# Mutating a minibinder against S-adenosylmethionine decarboxylase proenzyme

The target is S-adenosylmethionine decarboxylase proenzyme from Alphaproteobacteria.

Target sequence: MNFLNKKNIIQNIEEYDLKDFKKNDYWGMHLIVDMENCKKRLIQDKDNIYNFSKNLVATIEMKPFGEPIIEYFATDNPKAAGFSLIQLIETSNISAHFADNSQSVFLDVFSCKSFIPKKVVEVAKNYFMPKKTTSKIILRGVE

Starting binder: NYDVDDLAHMANNTVNAAQMLYGADNPAVKKIKKLLKKLIKLIAKDYKPELFDEYEDFLQDSFDAVIESEEGLKEAVAALEEYIKELEQ

Here is the predicted structure of the unmutated complex.
Amino acid sequence: MNFLNKKNIIQNIEEYDLKDFKKNDYWGMHLIVDMENCKKRLIQDKDNIYNFSKNLVATIEMKPFGEPIIEYFATDNPKAAGFSLIQLIETSNISAHFADNSQSVFLDVFSCKSFIPKKVVEVAKNYFMPKKTTSKIILRGVE
Amino acid sequence: NYDVDDLAHMANNTVNAAQMLYGADNPAVKKIKKLLKKLIKLIAKDYKPELFDEYEDFLQDSFDAVIESEEGLKEAVAALEEYIKELEQ
């Protein structure tokens, strides 16, 4: 018996049917994408990150709310050093952190409007060229 | 050469955007992919570092047009045809 089987957490994004999002009346869909061994030059290129944001918003058929915010955090913590991205969209937000030293990308897409998770992963892979990508969906706001 | 690699990445980003937004089978998408490949090969064959900013600006303008609309995609195709002709002279 699986007491810890949480129906709102989808570990394999290829198996999730977007019709179930609407049927179960979830408030929102949260896609989490972790990318490893990205090309360092691409995650350190502010213009590349800007163009990624523009492509992603258009690809998932969302409306941007303002320009993307892209800031470099030069900190005493080498684990954290890198760019962060925030792009507001009319239905919620996109955020990411680009960790220089581990060559990692931590991407979050949250929206009350459904979107195709595979398209998000495909765009992210094109822009940052990771060797490994993992993702999952968390469905928000219903019992 | 990092410069040419960076330009090739920008071109690939434009191709990806065109495919994602308008479909890989769209004739204008197929055409911009072919033209961007040709442009990068032409730049790489006789790379002139003093023109890097010009190349970068042109590729950024192409990307912006593709993101804007399918009409923008068609405008980028036409601009690429003209720019390639200029570079071939």

All structures and effects on binding here are computed, and none has been tested by experiment.

## Round 1: N to W at position 16, F to T at position 63

True or false: with W16 and T63, the binder is predicted to bind less well than the starting design, our reference. True, far less well.

In the reference, binder N16 hydrogen-bonds to target N55 and rests against N126, while binder F63 lies across target N51, K54 and N55. The variant has no reliable placement, and neither mutation can be blamed alone.

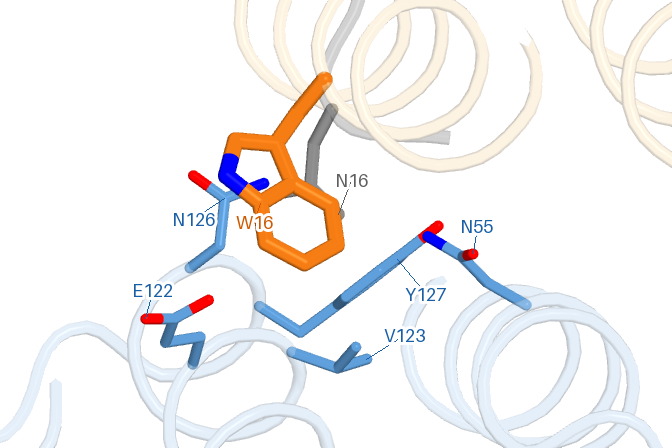
N to W at position 16 near target N55 and N126, with the old side chain gray, the new one orange and target residues blue. Each close-up shows one of several predicted models, with close polar atoms joined by dashes; only those that persist from model to model count as bonds in the text.

## Round 2: D to N at position 6, F to W at position 63

Does this variant retain less predicted affinity than the reference? Yes, much less.

Binder D6 forms a salt bridge with target R41. Asparagine removes the negative charge, while tryptophan enlarges the ring at 63. Either could matter, but the modelled pose is too uncertain to tell.

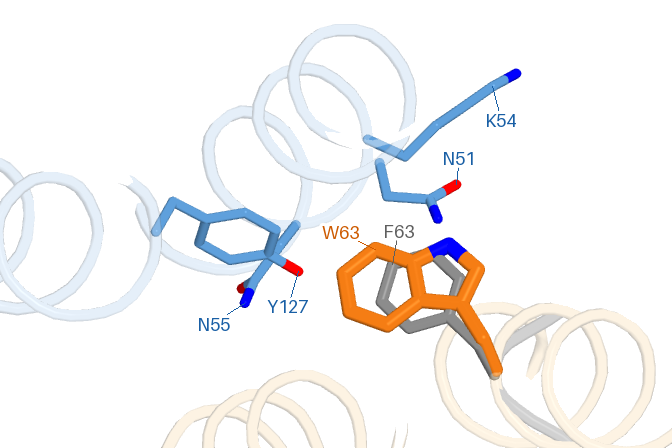
F to W at position 63, overlaid on the reference pose near target N51, K54 and N55.

## Round 3: M to I at position 20

Does I20 strengthen or weaken the modelled complex? It weakens it greatly.

Binder M20 reaches target T59, K119, E122 and V123, whereas isoleucine keeps only T59 and E122. Binder Y2, N16 and F63 also lose their respective contacts with target R41, N55 and K54. A shorter, branched side chain probably cannot span this patch as flexible methionine does.

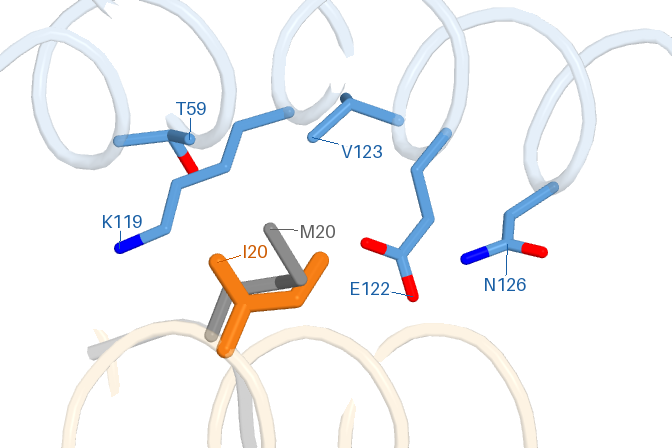
M to I at position 20 beside target T59, K119, E122 and V123.

## Round 4: F to R at position 63, I to L at position 67

Is predicted binding better with R63 and L67, or not? It is far worse.

Binder F63 and I67 both lean on target N55. Replacing the ring with a charged chain while reshaping its neighbour may disturb that packing, though no dependable pose emerges.

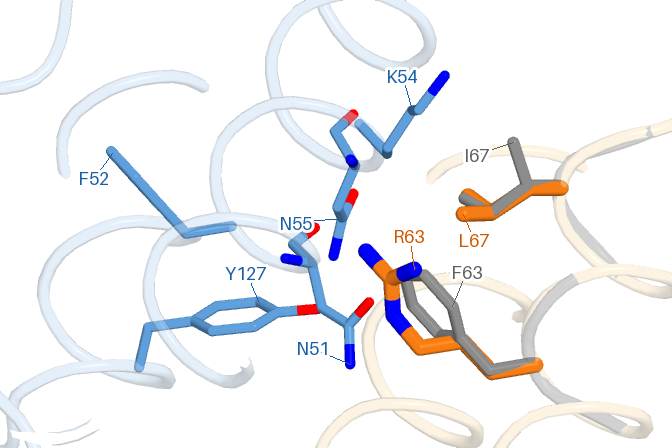
F to R at position 63 and I to L at position 67, overlaid on the reference pose near target N51 and N55.

## Round 5: Y to E at position 2, M to I at position 20

True or false: with E2 and I20, predicted binding falls below the reference. True, far below.

Binder E2 touches target R41 as tyrosine does, without forming a salt bridge. Binder I20 again misses target V123, and hydrogen bonds from binder N13 and N16 to target N48 and N55 disappear. Round 3 suggests isoleucine could be enough to explain the drop.

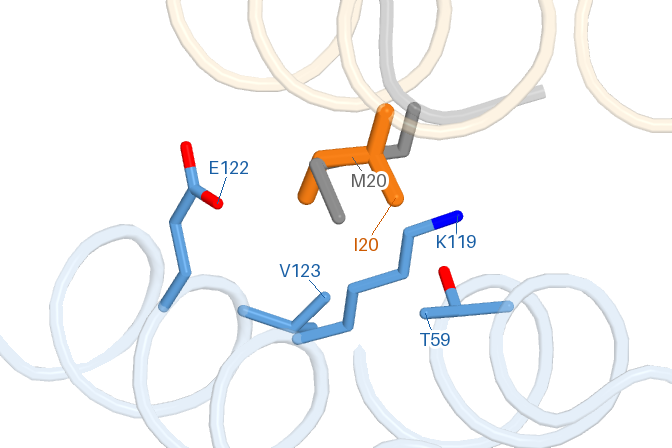
M to I at position 20 among target T59, K119, E122 and V123.

## Round 6: N to R at position 12, F to M at position 63

Is this variant expected to retain less affinity than the reference? Yes, far less.

The mutations replace binder N12, which hydrogen-bonds to target N126, and the flat packing surface of binder F63. Without a trustworthy pose, the new contacts are unknown.

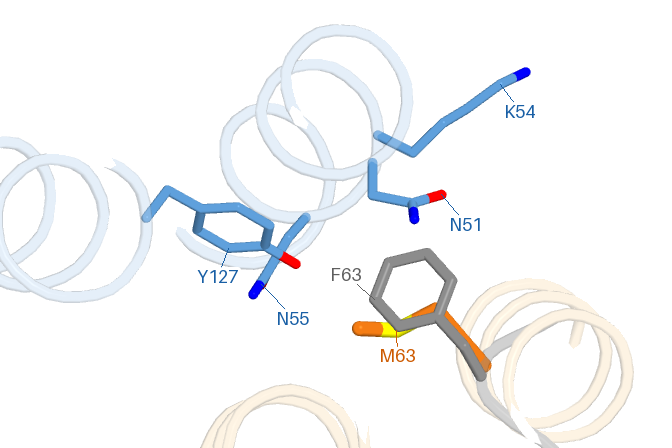
F to M at position 63 near target N51, K54 and N55.

## Round 7: N to E at position 16, F to V at position 63

Do E16 and V63 strengthen or weaken the predicted complex? They weaken it sharply.

Glutamate puts a charge where a neutral amide bonds to target N55, and valine has much less reach than phenylalanine. Both are plausible costs, but the binder's placement is unresolved.

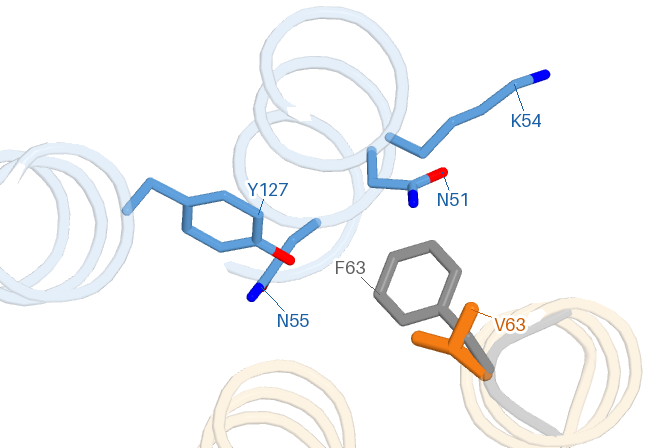
F to V at position 63, overlaid on the reference pose near target N51, K54 and N55.

## Round 8: N to R at position 13, F to L at position 63

Is computed binding better with R13 and L63, or not? No, it is much worse.

Binder N13 hydrogen-bonds to target N48 and N126 and sits against Y127. Arginine may crowd that site, and leucine may replace the ring at 63 poorly. No clear pose separates these possibilities.

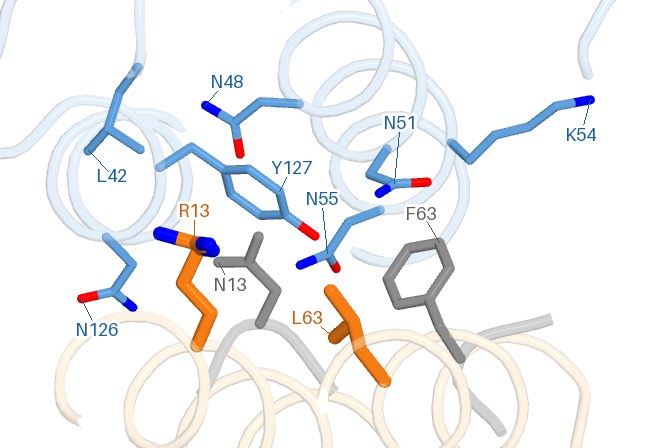
N to R at position 13 and F to L at position 63 near target N48, N55 and Y127.

## Round 9: L to V at position 21

True or false: with V21, the binder is predicted to bind less well than the reference. False; predicted binding improves, and this variant becomes the reference.

Both leucine and the smaller valine rest on target A58, a suitable nonpolar partner. The contacts do not explain the gain.

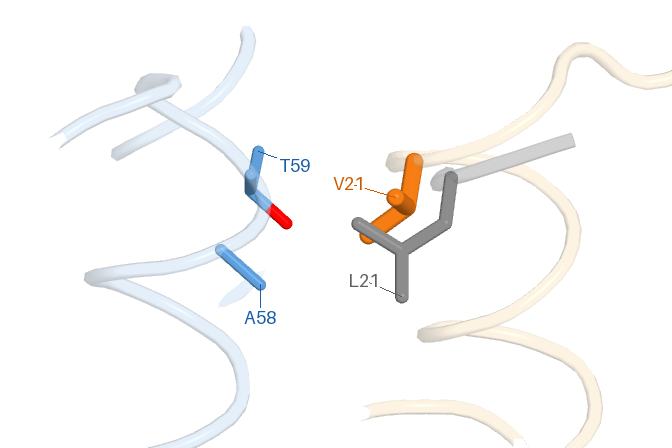
L to V at position 21 beside target A58 and T59.

## Round 10: H to N at position 9

Does the N9 variant retain less predicted affinity than the reference? Yes, much less.

Binder H9 nestles against target L42 and Y127 and hydrogen-bonds to N48. Asparagine can also form hydrogen bonds, yet the variant finds no convincing pose, suggesting that the ring's shape and reach matter.

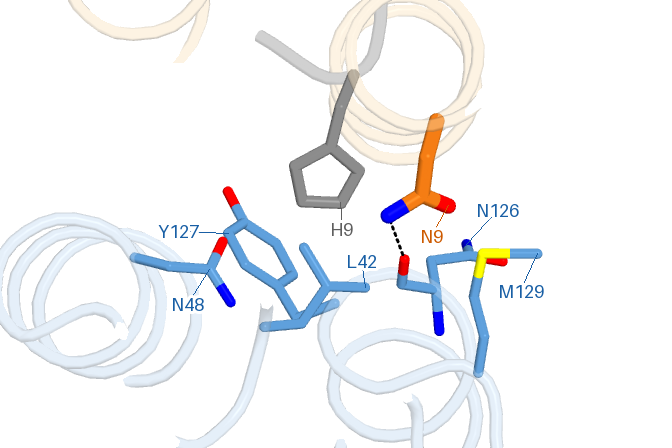
H to N at position 9 near target L42, N48 and Y127.

## Round 11: N to L at position 16, F to M at position 63

Do L16 and M63 strengthen or weaken the modelled complex? They weaken it.

Binder L16 meets target V123 and N126 but gives up the hydrogen bond to N55. Binder M63 only grazes target N55 and Y127. Binder M20 gains a backbone hydrogen bond to target K119, while binder N12 and N13 lose their bonds to target N126, and binder I67 leaves target N55. The gains apparently fail to offset the losses.

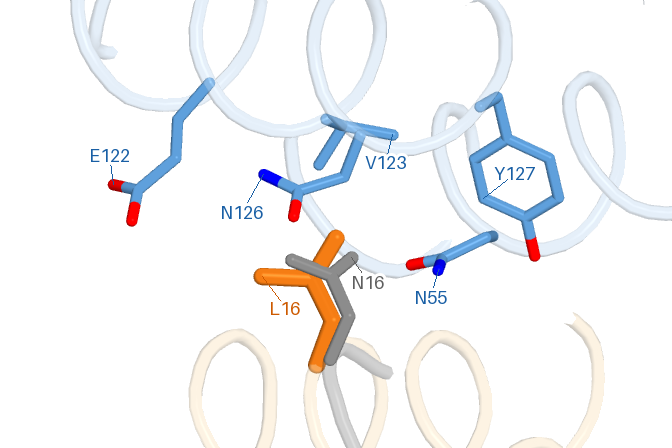
N to L at position 16 near target N55, V123 and N126.

## Round 12: N to D at position 13, A to F at position 17

Is predicted binding better with D13 and F17, or not? It is far worse.

In the reference, binder N13 contacts target N126 and Y127, and binder A17 just brushes target N55. Added charge or added bulk could disrupt this region, though the variant cannot be placed reliably.

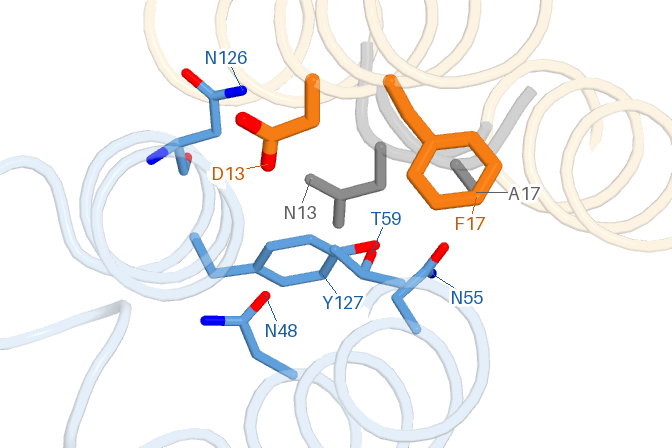
N to D at position 13 and A to F at position 17 near target N55, N126 and Y127.

## Round 13: A to S at position 17

True or false: with S17, expected binding falls short of the reference. True, by a wide margin.

Serine adds just a hydroxyl near target N55, yet the pose becomes uncertain. Alanine's faint contact explains little. Its small size and helix preference may both count.

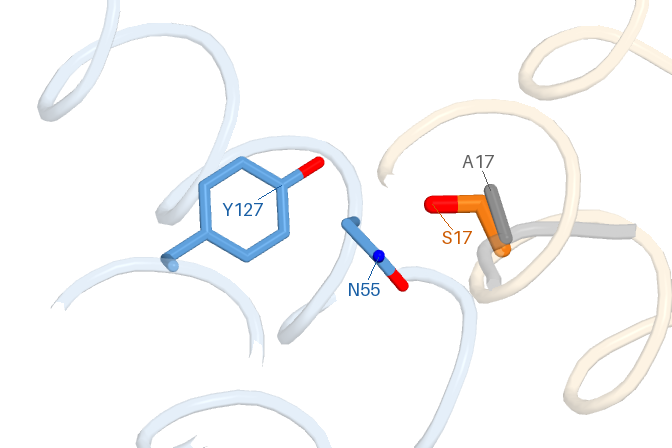
A to S at position 17, overlaid on the reference pose near target N55 and Y127.

## Round 14: D to N at position 6

Does the N6 variant retain less computed affinity than the reference? Yes, far less.

Isolated from its round 2 partner, this mutation still leaves no credible pose. Asparagine resembles aspartate in size but is neutral, so the salt bridge to target R41 is probably important.

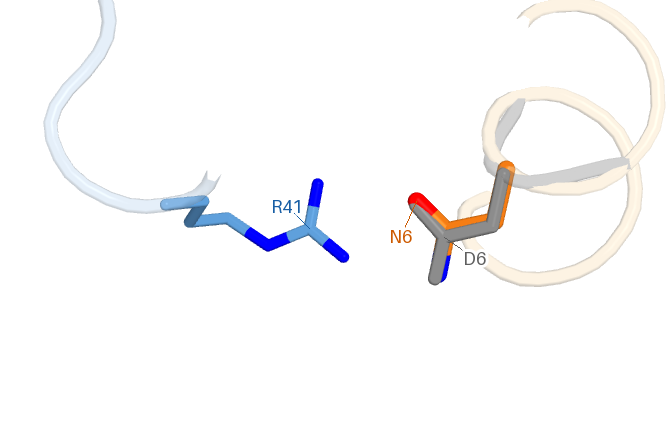
D to N at position 6, overlaid on the reference pose beside target R41.

## Round 15: N to F at position 16, M to L at position 20

Do F16 and L20 strengthen or weaken the predicted complex? They weaken it severely.

Phenylalanine cannot reproduce the hydrogen bond to target N55, and leucine may fit poorly where methionine spans target T59, K119, E122 and V123. The model settles on no firm arrangement, leaving both explanations open.

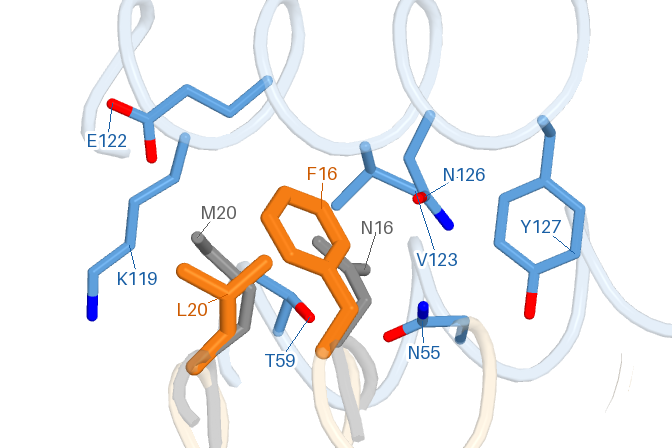
N to F at position 16 and M to L at position 20 near target N55, T59 and V123.

## Round 16: N to D at position 13, V to T at position 21

Is modelled binding better with D13 and T21, or not? No, it is much worse.

Aspartate removes a hydrogen-bond donor beside target N126, while threonine brings a hydroxyl to the nonpolar contact with target A58. Either might explain why no reliable pose appears.

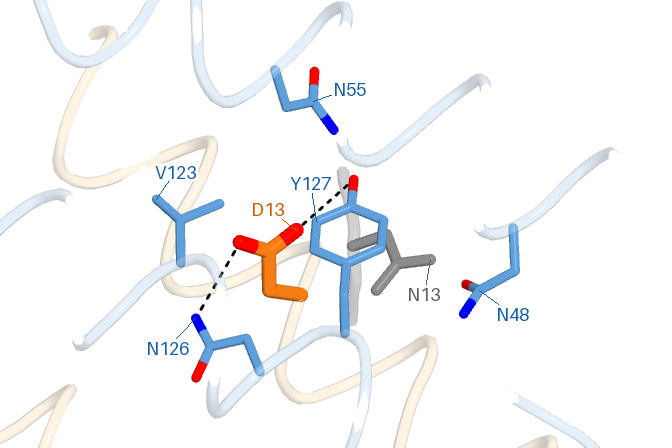
N to D at position 13 near target N48, N126 and Y127.

## Round 17: M to K at position 10, V to L at position 21

True or false: with K10 and L21, the binder is predicted to bind less well than the reference. False; predicted binding improves, and both mutations are kept.

Binder M10 has no consistent target contact, whereas K10 lightly touches target N51. Restored L21 rests on target A58, as valine does. Binder N12 and N13 lose their hydrogen bonds to target N126, and binder N16 loses its bond to target N55, so the contacts do not readily explain the improvement.

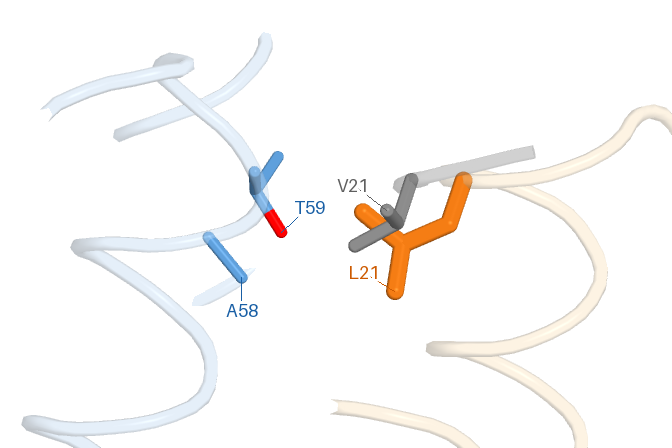
V to L at position 21 beside target A58 and T59.

## What this target wants from a binder

The best design comes from round 17: NYDVDDLAHKANNTVNAAQMLYGADNPAVKKIKKLLKKLIKLIAKDYKPELFDEYEDFLQDSFDAVIESEEGLKEAVAALEEYIKELEQ

Its interface is confidently modelled, and its predicted binding is far better than the starting design's. Because position 21 returns to leucine, that comparison isolates M to K at position 10.

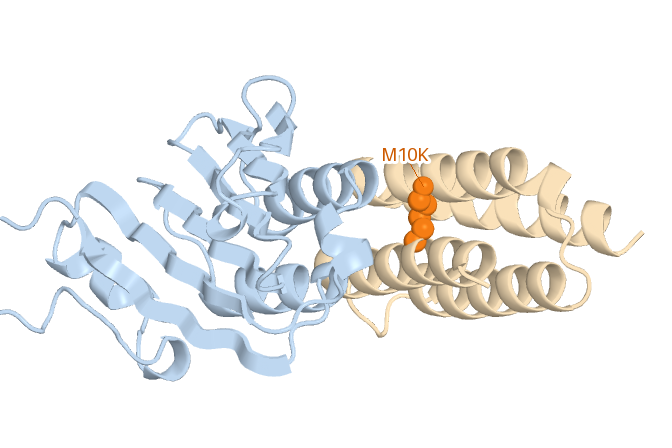
The final complex, with the target pale blue, the binder pale orange and the side chain changed from the start, K10, as orange spheres.

On the binder's first helix, the predictions favor negatively charged D6 against target R41, the H9 ring against target L42, N48 and Y127, and long, flexible M20 across target T59, K119, E122 and V123. They also favor lysine at 10, alanine at 17, and nonpolar leucine or valine at 21.

On the third helix, they favor keeping aromatic F63 over target N51 and N55, flanked by binder Q60 and I67. The case for binder F63, N13 and N16 is less direct, since they change only in paired mutations. The clearest things to avoid are neutralizing D6, replacing the H9 ring with a small amide, adding a hydroxyl at 17 and putting branched isoleucine at 20.